# Designing a minibinder for a RiboL-PSP-HEPN domain protein

The target is a RiboL-PSP-HEPN domain-containing protein from Pseudomonadota, or possibly one domain of it: MSKASNTFALSIHDAENLLKHFNTLNTQPPPPEIEVLKRAGLIMAMTAWETYVEDRVQEVAEQRLSALTDSSISAFVKGKLDEEIKRLHNPTSDKTIQLFRDYAGIDLTAKWSWNNFEPKLVRERLNQYMKLRGDVVHRSRVSNGDTSTAHPVKKEDLERAINFLKELVRATESAFI

The starting design is a 79-residue minibinder: MSKESDKFYEELLKIIKKANKERAEGDEDAIDEVLLAIFQKVPRISKEQAEELLKAIKDPEDRKKVKAIIDAYFAMKSQ

The site on the target combines nonpolar residues (L65, A67, L68, I73, F76, V77) with Y103, the charged R64, K80, R101 and D102, and a loop running through G105, I106 and D107. The binder faces it with helix 2, the loop after that helix, and helix 4.

Nothing here was measured: both the structures and the effects on binding are computed predictions. Each trial makes one substitution in the best design so far.

1. Does R44→V leave binding unchanged? R44, in the binder's loop, rests against the target's R101, which puts two positive charges close together. No, predicted binding goes down, so arginine stays. Valine finds no steady partner on the target, although binder K41 gains a salt bridge to target D102. Removing the repulsion apparently does not pay for the packing lost with a shorter side chain.

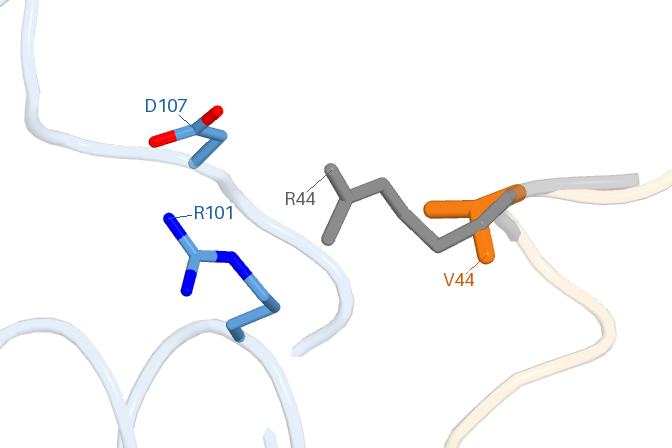
R44→V near target R101 and D107, with the old side chain in gray, the new one in orange and target residues in blue. The close-ups each come from a single predicted structure, whose polar contacts are dashed; the description keeps to bonds found in a majority of the models.

2. Is A72→G an upgrade? A72, on binder helix 4, only grazes the target's R64, A67 and L68. No, it is a predicted downgrade and is dropped. Glycine keeps just a faint contact with A67. The missing methyl group may leave a gap, and glycine's flexible backbone may also make the helix less stable.

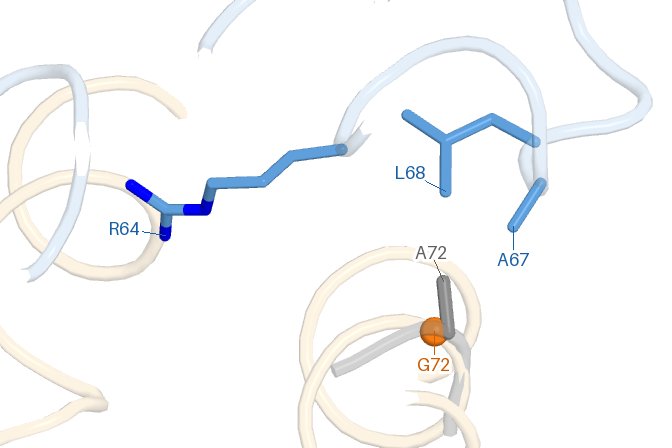
A72→G beside target R64, A67 and L68.

3. Would F39→E be a step backward for this binder? F39, on helix 2, nestles among the target's A61, R64, L65, V77 and Y103, with a backbone hydrogen bond to R64. Yes, predicted binding worsens sharply, and F39 stays. The variant cannot be placed on the target with confidence, so its contacts are unknown. A charged carboxylate is probably too costly to bury in this largely nonpolar pocket.

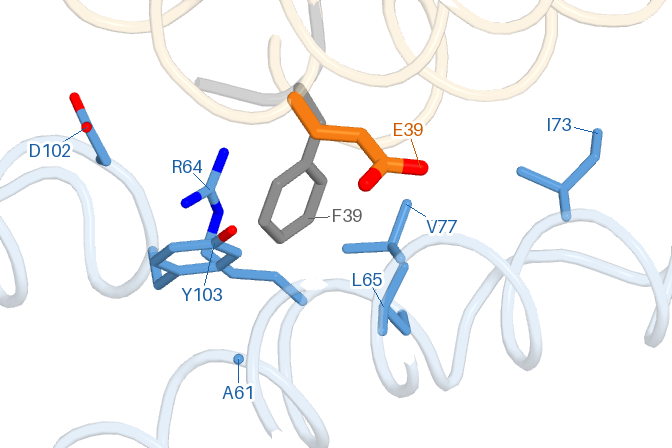
F39→E laid onto the earlier design's pose, among target residues including R64, L65, V77 and Y103.

4. Where does the F8→Y variant stand relative to the best design so far? F8 sits on binder helix 1 and has no lasting contact with the target. The variant comes out ahead in predicted binding, and Y8 is carried forward. Tyrosine just brushes the target's R101. Its hydroxyl may suit this polar edge of the site, but so faint a contact does not really explain the gain.

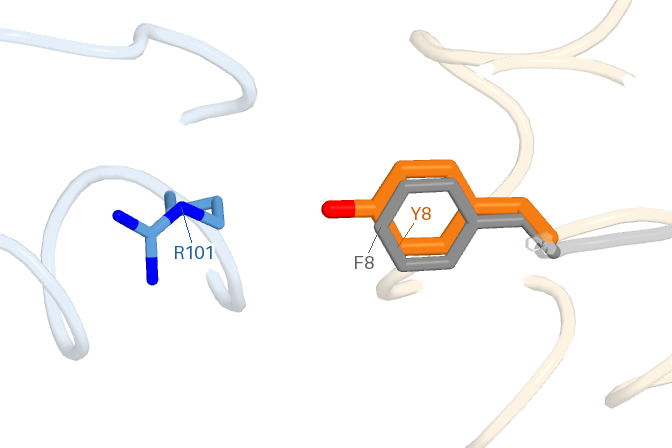
F8→Y with target R101.

5. What happens to affinity when D32→N is introduced? D32, on binder helix 2, lies against the ring of the target's F76. Predicted affinity holds about steady, and aspartate is retained. Asparagine has nearly the same shape and meets the same ring, which suggests that the negative charge itself matters little here.

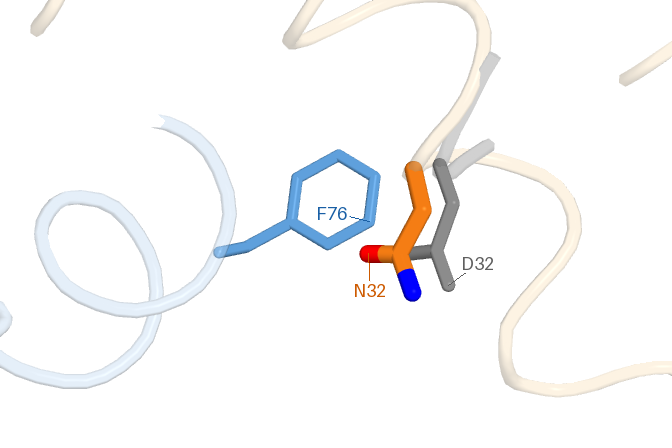
D32→N next to target F76.

6. Does I69→F leave binding unchanged? I69, on binder helix 4, makes a hydrophobic contact with the target's I73. No, computed binding goes down a long way, and the substitution is discarded. The ring settles against target L68 instead. Binder L35 and L36 pick up target I73 and V77, respectively, while binder P43 loses target G105 and binder M76 loses target R64. Such scattered changes suggest that the bulkier side chain shifts the whole binder on the site.

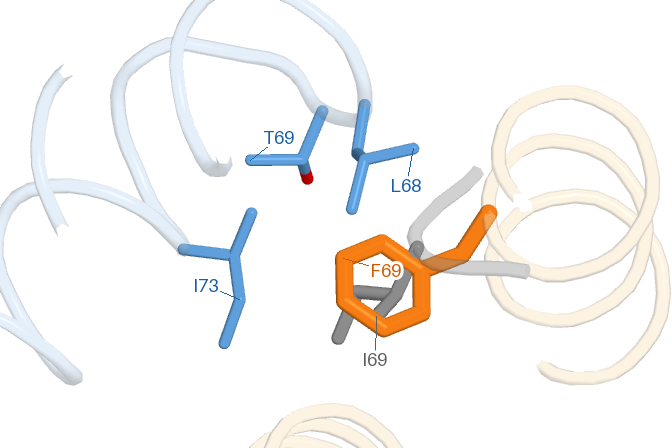
I69→F beside target L68, T69 and I73.

7. Is P43→D an upgrade? P43, in the binder's loop, sits against the target's G105. No, it is a large predicted downgrade, so proline remains. Aspartate still touches G105, so the contacts alone do not account for the drop. Proline may hold the loop in a useful shape, and a carboxylate pressed against the target's backbone may lose water without gaining a partner.

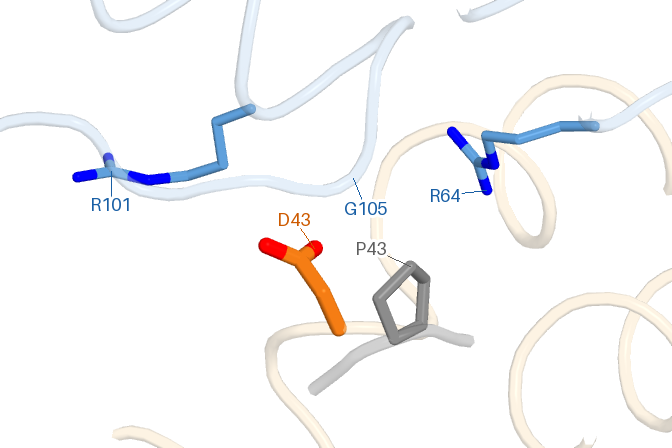
P43→D with target R64, R101 and G105.

8. Would A68→V be a step backward? A68, on binder helix 4, only just reaches the target's L68. No, it is a predicted step forward, and V68 joins Y8 in the best design so far. Valine fits against target L68, D70 and I73, though binder F39 loses its contact with target A61. The two extra methyl groups probably fill space that alanine leaves open beside the target's leucine and isoleucine.

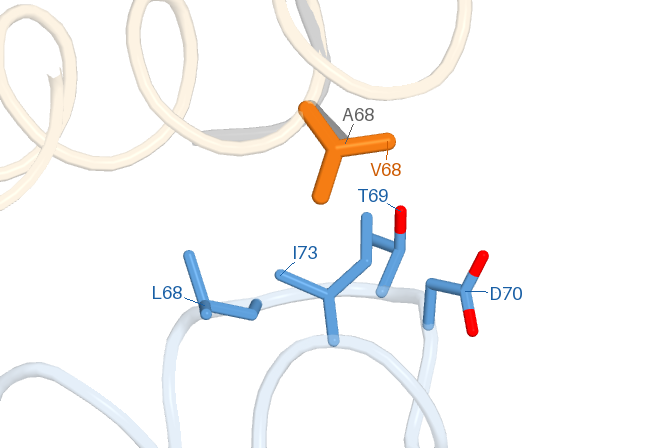
A68→V among target L68, T69, D70 and I73.

9. Where does D32→V stand against the best design so far? The aspartate on binder helix 2 still leans on the target's F76. The variant falls far behind in modelled binding and is set aside. Valine also touches F76, but binder L35 loses its contact with that ring, and binder V68 loses target D70. Although a nonpolar residue looks like a natural partner for phenylalanine, valine branches close to the backbone and may disturb the helix or the packing around it.

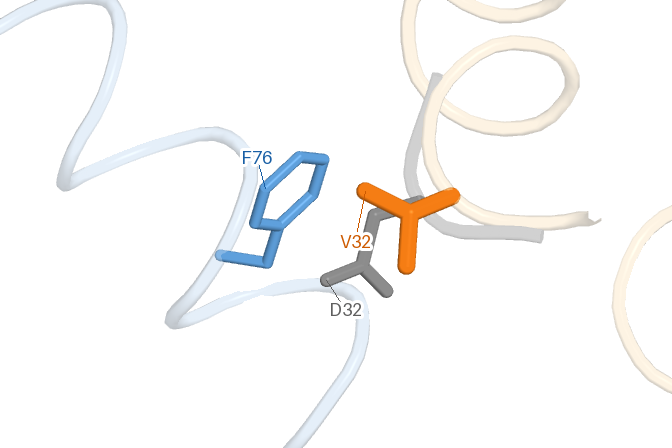
D32→V next to target F76.

10. What happens to affinity with K65→A? K65, on binder helix 4, lies against the target's I73. Predicted affinity falls, and lysine keeps its place. Alanine hardly reaches I73. Lysine carries its charge at the end of a long hydrocarbon stem, and that stem likely covers the isoleucine in a way a methyl group cannot.

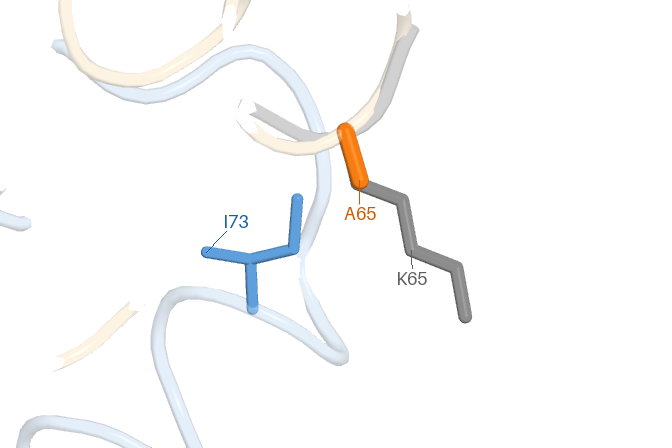
K65→A beside target I73.

11. Does Q40→H leave binding unchanged? Q40, on binder helix 2, touches the target's D102 and forms a hydrogen bond with its Y103. No, predicted binding goes down, so glutamine stays. Histidine preserves both interactions and adds packing against Y103, which leaves the loss unexplained by contacts. Perhaps the rigid ring meets these partners with poorer geometry than the flexible amide does.

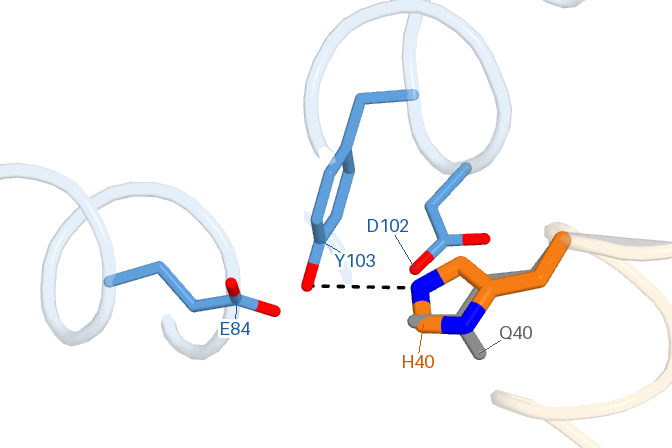
Q40→H with target E84, D102 and Y103.

12. Is F39→M an upgrade? The binder's F39 now sits among target R64, L65, V77 and Y103 and retains its backbone hydrogen bond to R64. No, the prediction is a severe downgrade, and phenylalanine is kept. As with glutamate, no reliable bound arrangement emerges. Since methionine is nonpolar, hydrophobicity alone seems insufficient, and the pocket probably needs the broad, rigid shape of the ring.

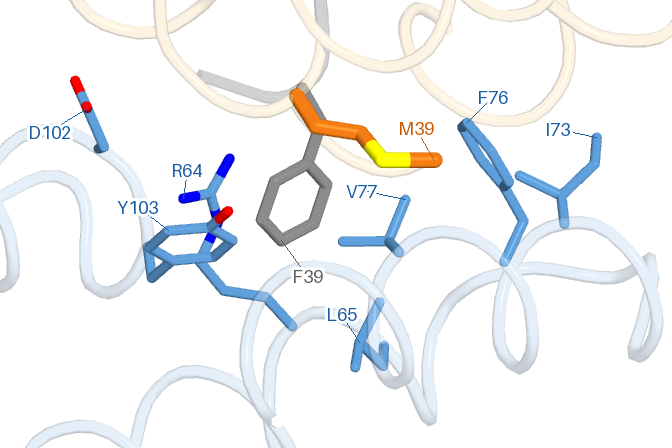
F39→M laid onto the earlier design's pose, among target residues including R64, L65, V77 and Y103.

13. Would R44→F be a step backward? The arginine in the binder's loop still rests on the target's similarly charged R101. No, predicted binding takes a step forward, and F44 is carried on with Y8 and V68. The ring touches target R101, G105 and I106, while binder E4 ends up near the like charge of target D107. Valine also removed the positive charge at this position and did worse, so the gain likely depends on a side chain large enough to keep and extend the packing.

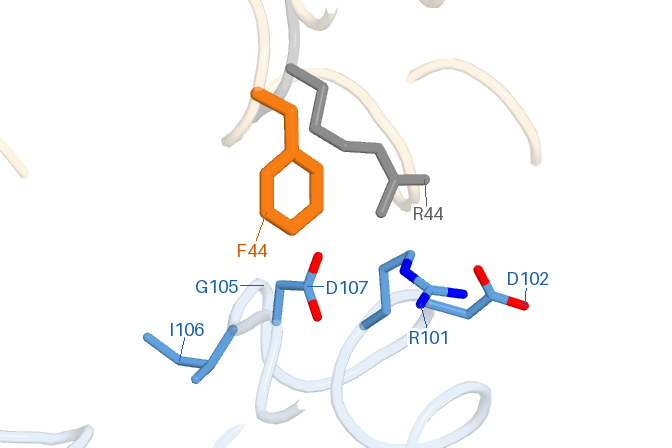
R44→F among target R101, D102, G105, I106 and D107.

14. Where does D32→N stand now that V68 and F44 are in the binder? D32 continues to contact the target's F76 from helix 2. The variant is roughly level with the best design so far in predicted binding, and is not adopted. Asparagine again keeps the F76 contact. Together with the valine result, this suggests that shape or polarity counts for more here than charge.

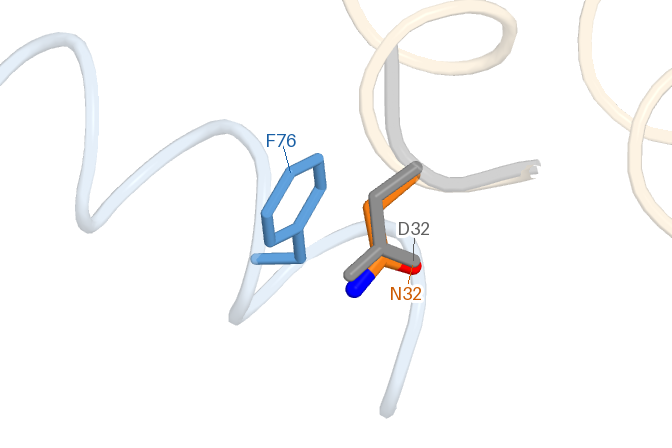
D32→N with target F76.

15. What happens to affinity when Y73→H is introduced? Y73 is on binder helix 4 but has no steady partner on the target. Computed affinity stays about the same, and tyrosine remains. Histidine makes no lasting contact either, which probably explains the tolerance. Binder M76 gains a contact with target A67, with no evident benefit.

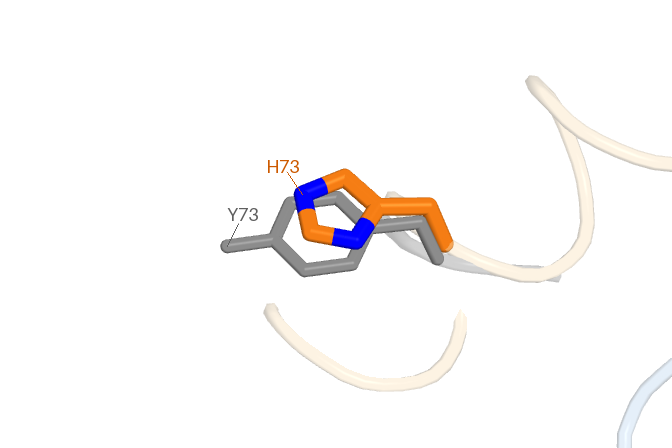
Y73→H on the binder, with no target residue close enough to draw.

16. Does K21→R leave binding unchanged? K21, on binder helix 1, lies away from the interface. Yes, predicted binding is essentially unchanged, and lysine stays. Arginine does not engage the target either, and exchanging one long, positive side chain for another presumably alters little about the fold.

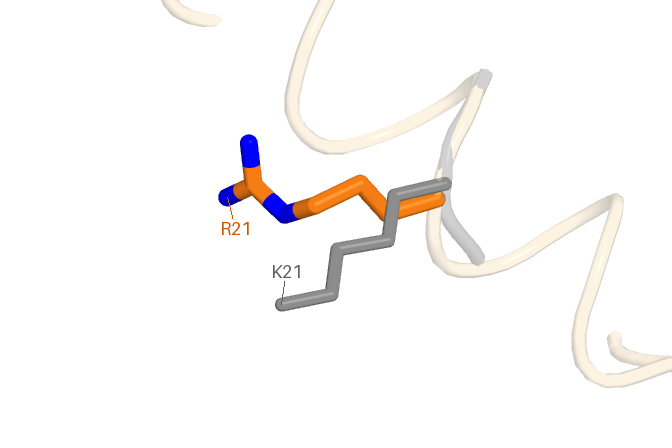
K21→R on the binder, with no target residue near enough to show.

17. Is A56→K an upgrade? A56, on binder helix 3, makes no sustained contact with the target. No, the prediction is more of a sidegrade, and alanine is retained. Lysine adds length and a positive charge, but it seems to sit too far from the target for either to matter.

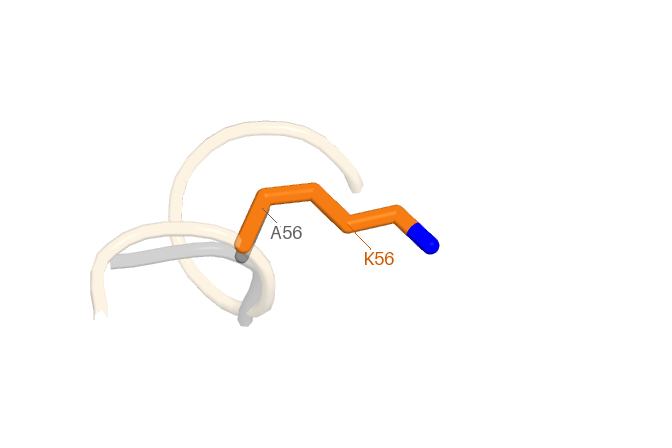
A56→K on the binder, with no target residue in drawing range.

The best design overall carries F8→Y/R44→F/A68→V and is predicted to bind far better than the start, with a confidently modelled interface: MSKESDKYYEELLKIIKKANKERAEGDEDAIDEVLLAIFQKVPFISKEQAEELLKAIKDPEDRKKVKVIIDAYFAMKSQ

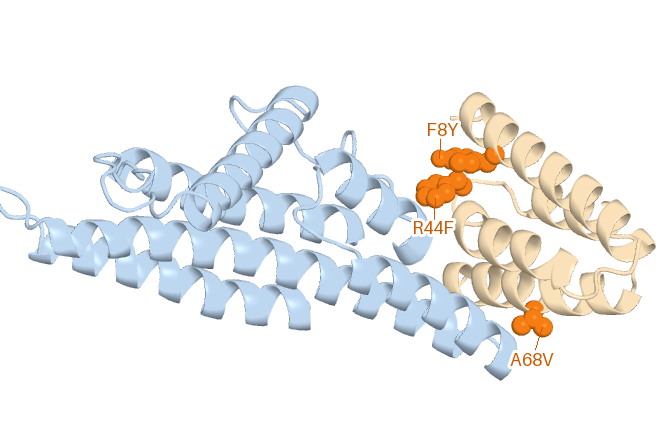
The final complex, with the target in pale blue, the binder in pale orange and the side chains that differ from the start as orange spheres.

So what does this target want from a binder? The predictions favor phenylalanine at binder position 39, seated among target R64, L65, V77 and Y103, where both glutamate and methionine fare very poorly. In the binder's loop, they favor proline at 43 against target G105 and a large aromatic residue at 44 that spans target R101, G105 and I106. Aspartate at 43 and valine at 44 are best avoided.

Along binder helix 4, the predictions favor side chains closely sized to the target's A67, L68 and I73: a long one at 65, valine at 68, isoleucine at 69 and alanine at 72. Trimming 65 or 72 costs predicted binding, and enlarging 69 to phenylalanine costs much more.

Elsewhere on the binder, they favor aspartate or asparagine over valine at 32, glutamine over histidine at 40 and, for less clear reasons, tyrosine over phenylalanine at 8. Binder L35, L36 and M76 complete the interface against target F76, K80 and R64, respectively, but their preferences are untested. The substitutions tried away from the interface, at binder positions 21, 56 and 73, make little predicted difference.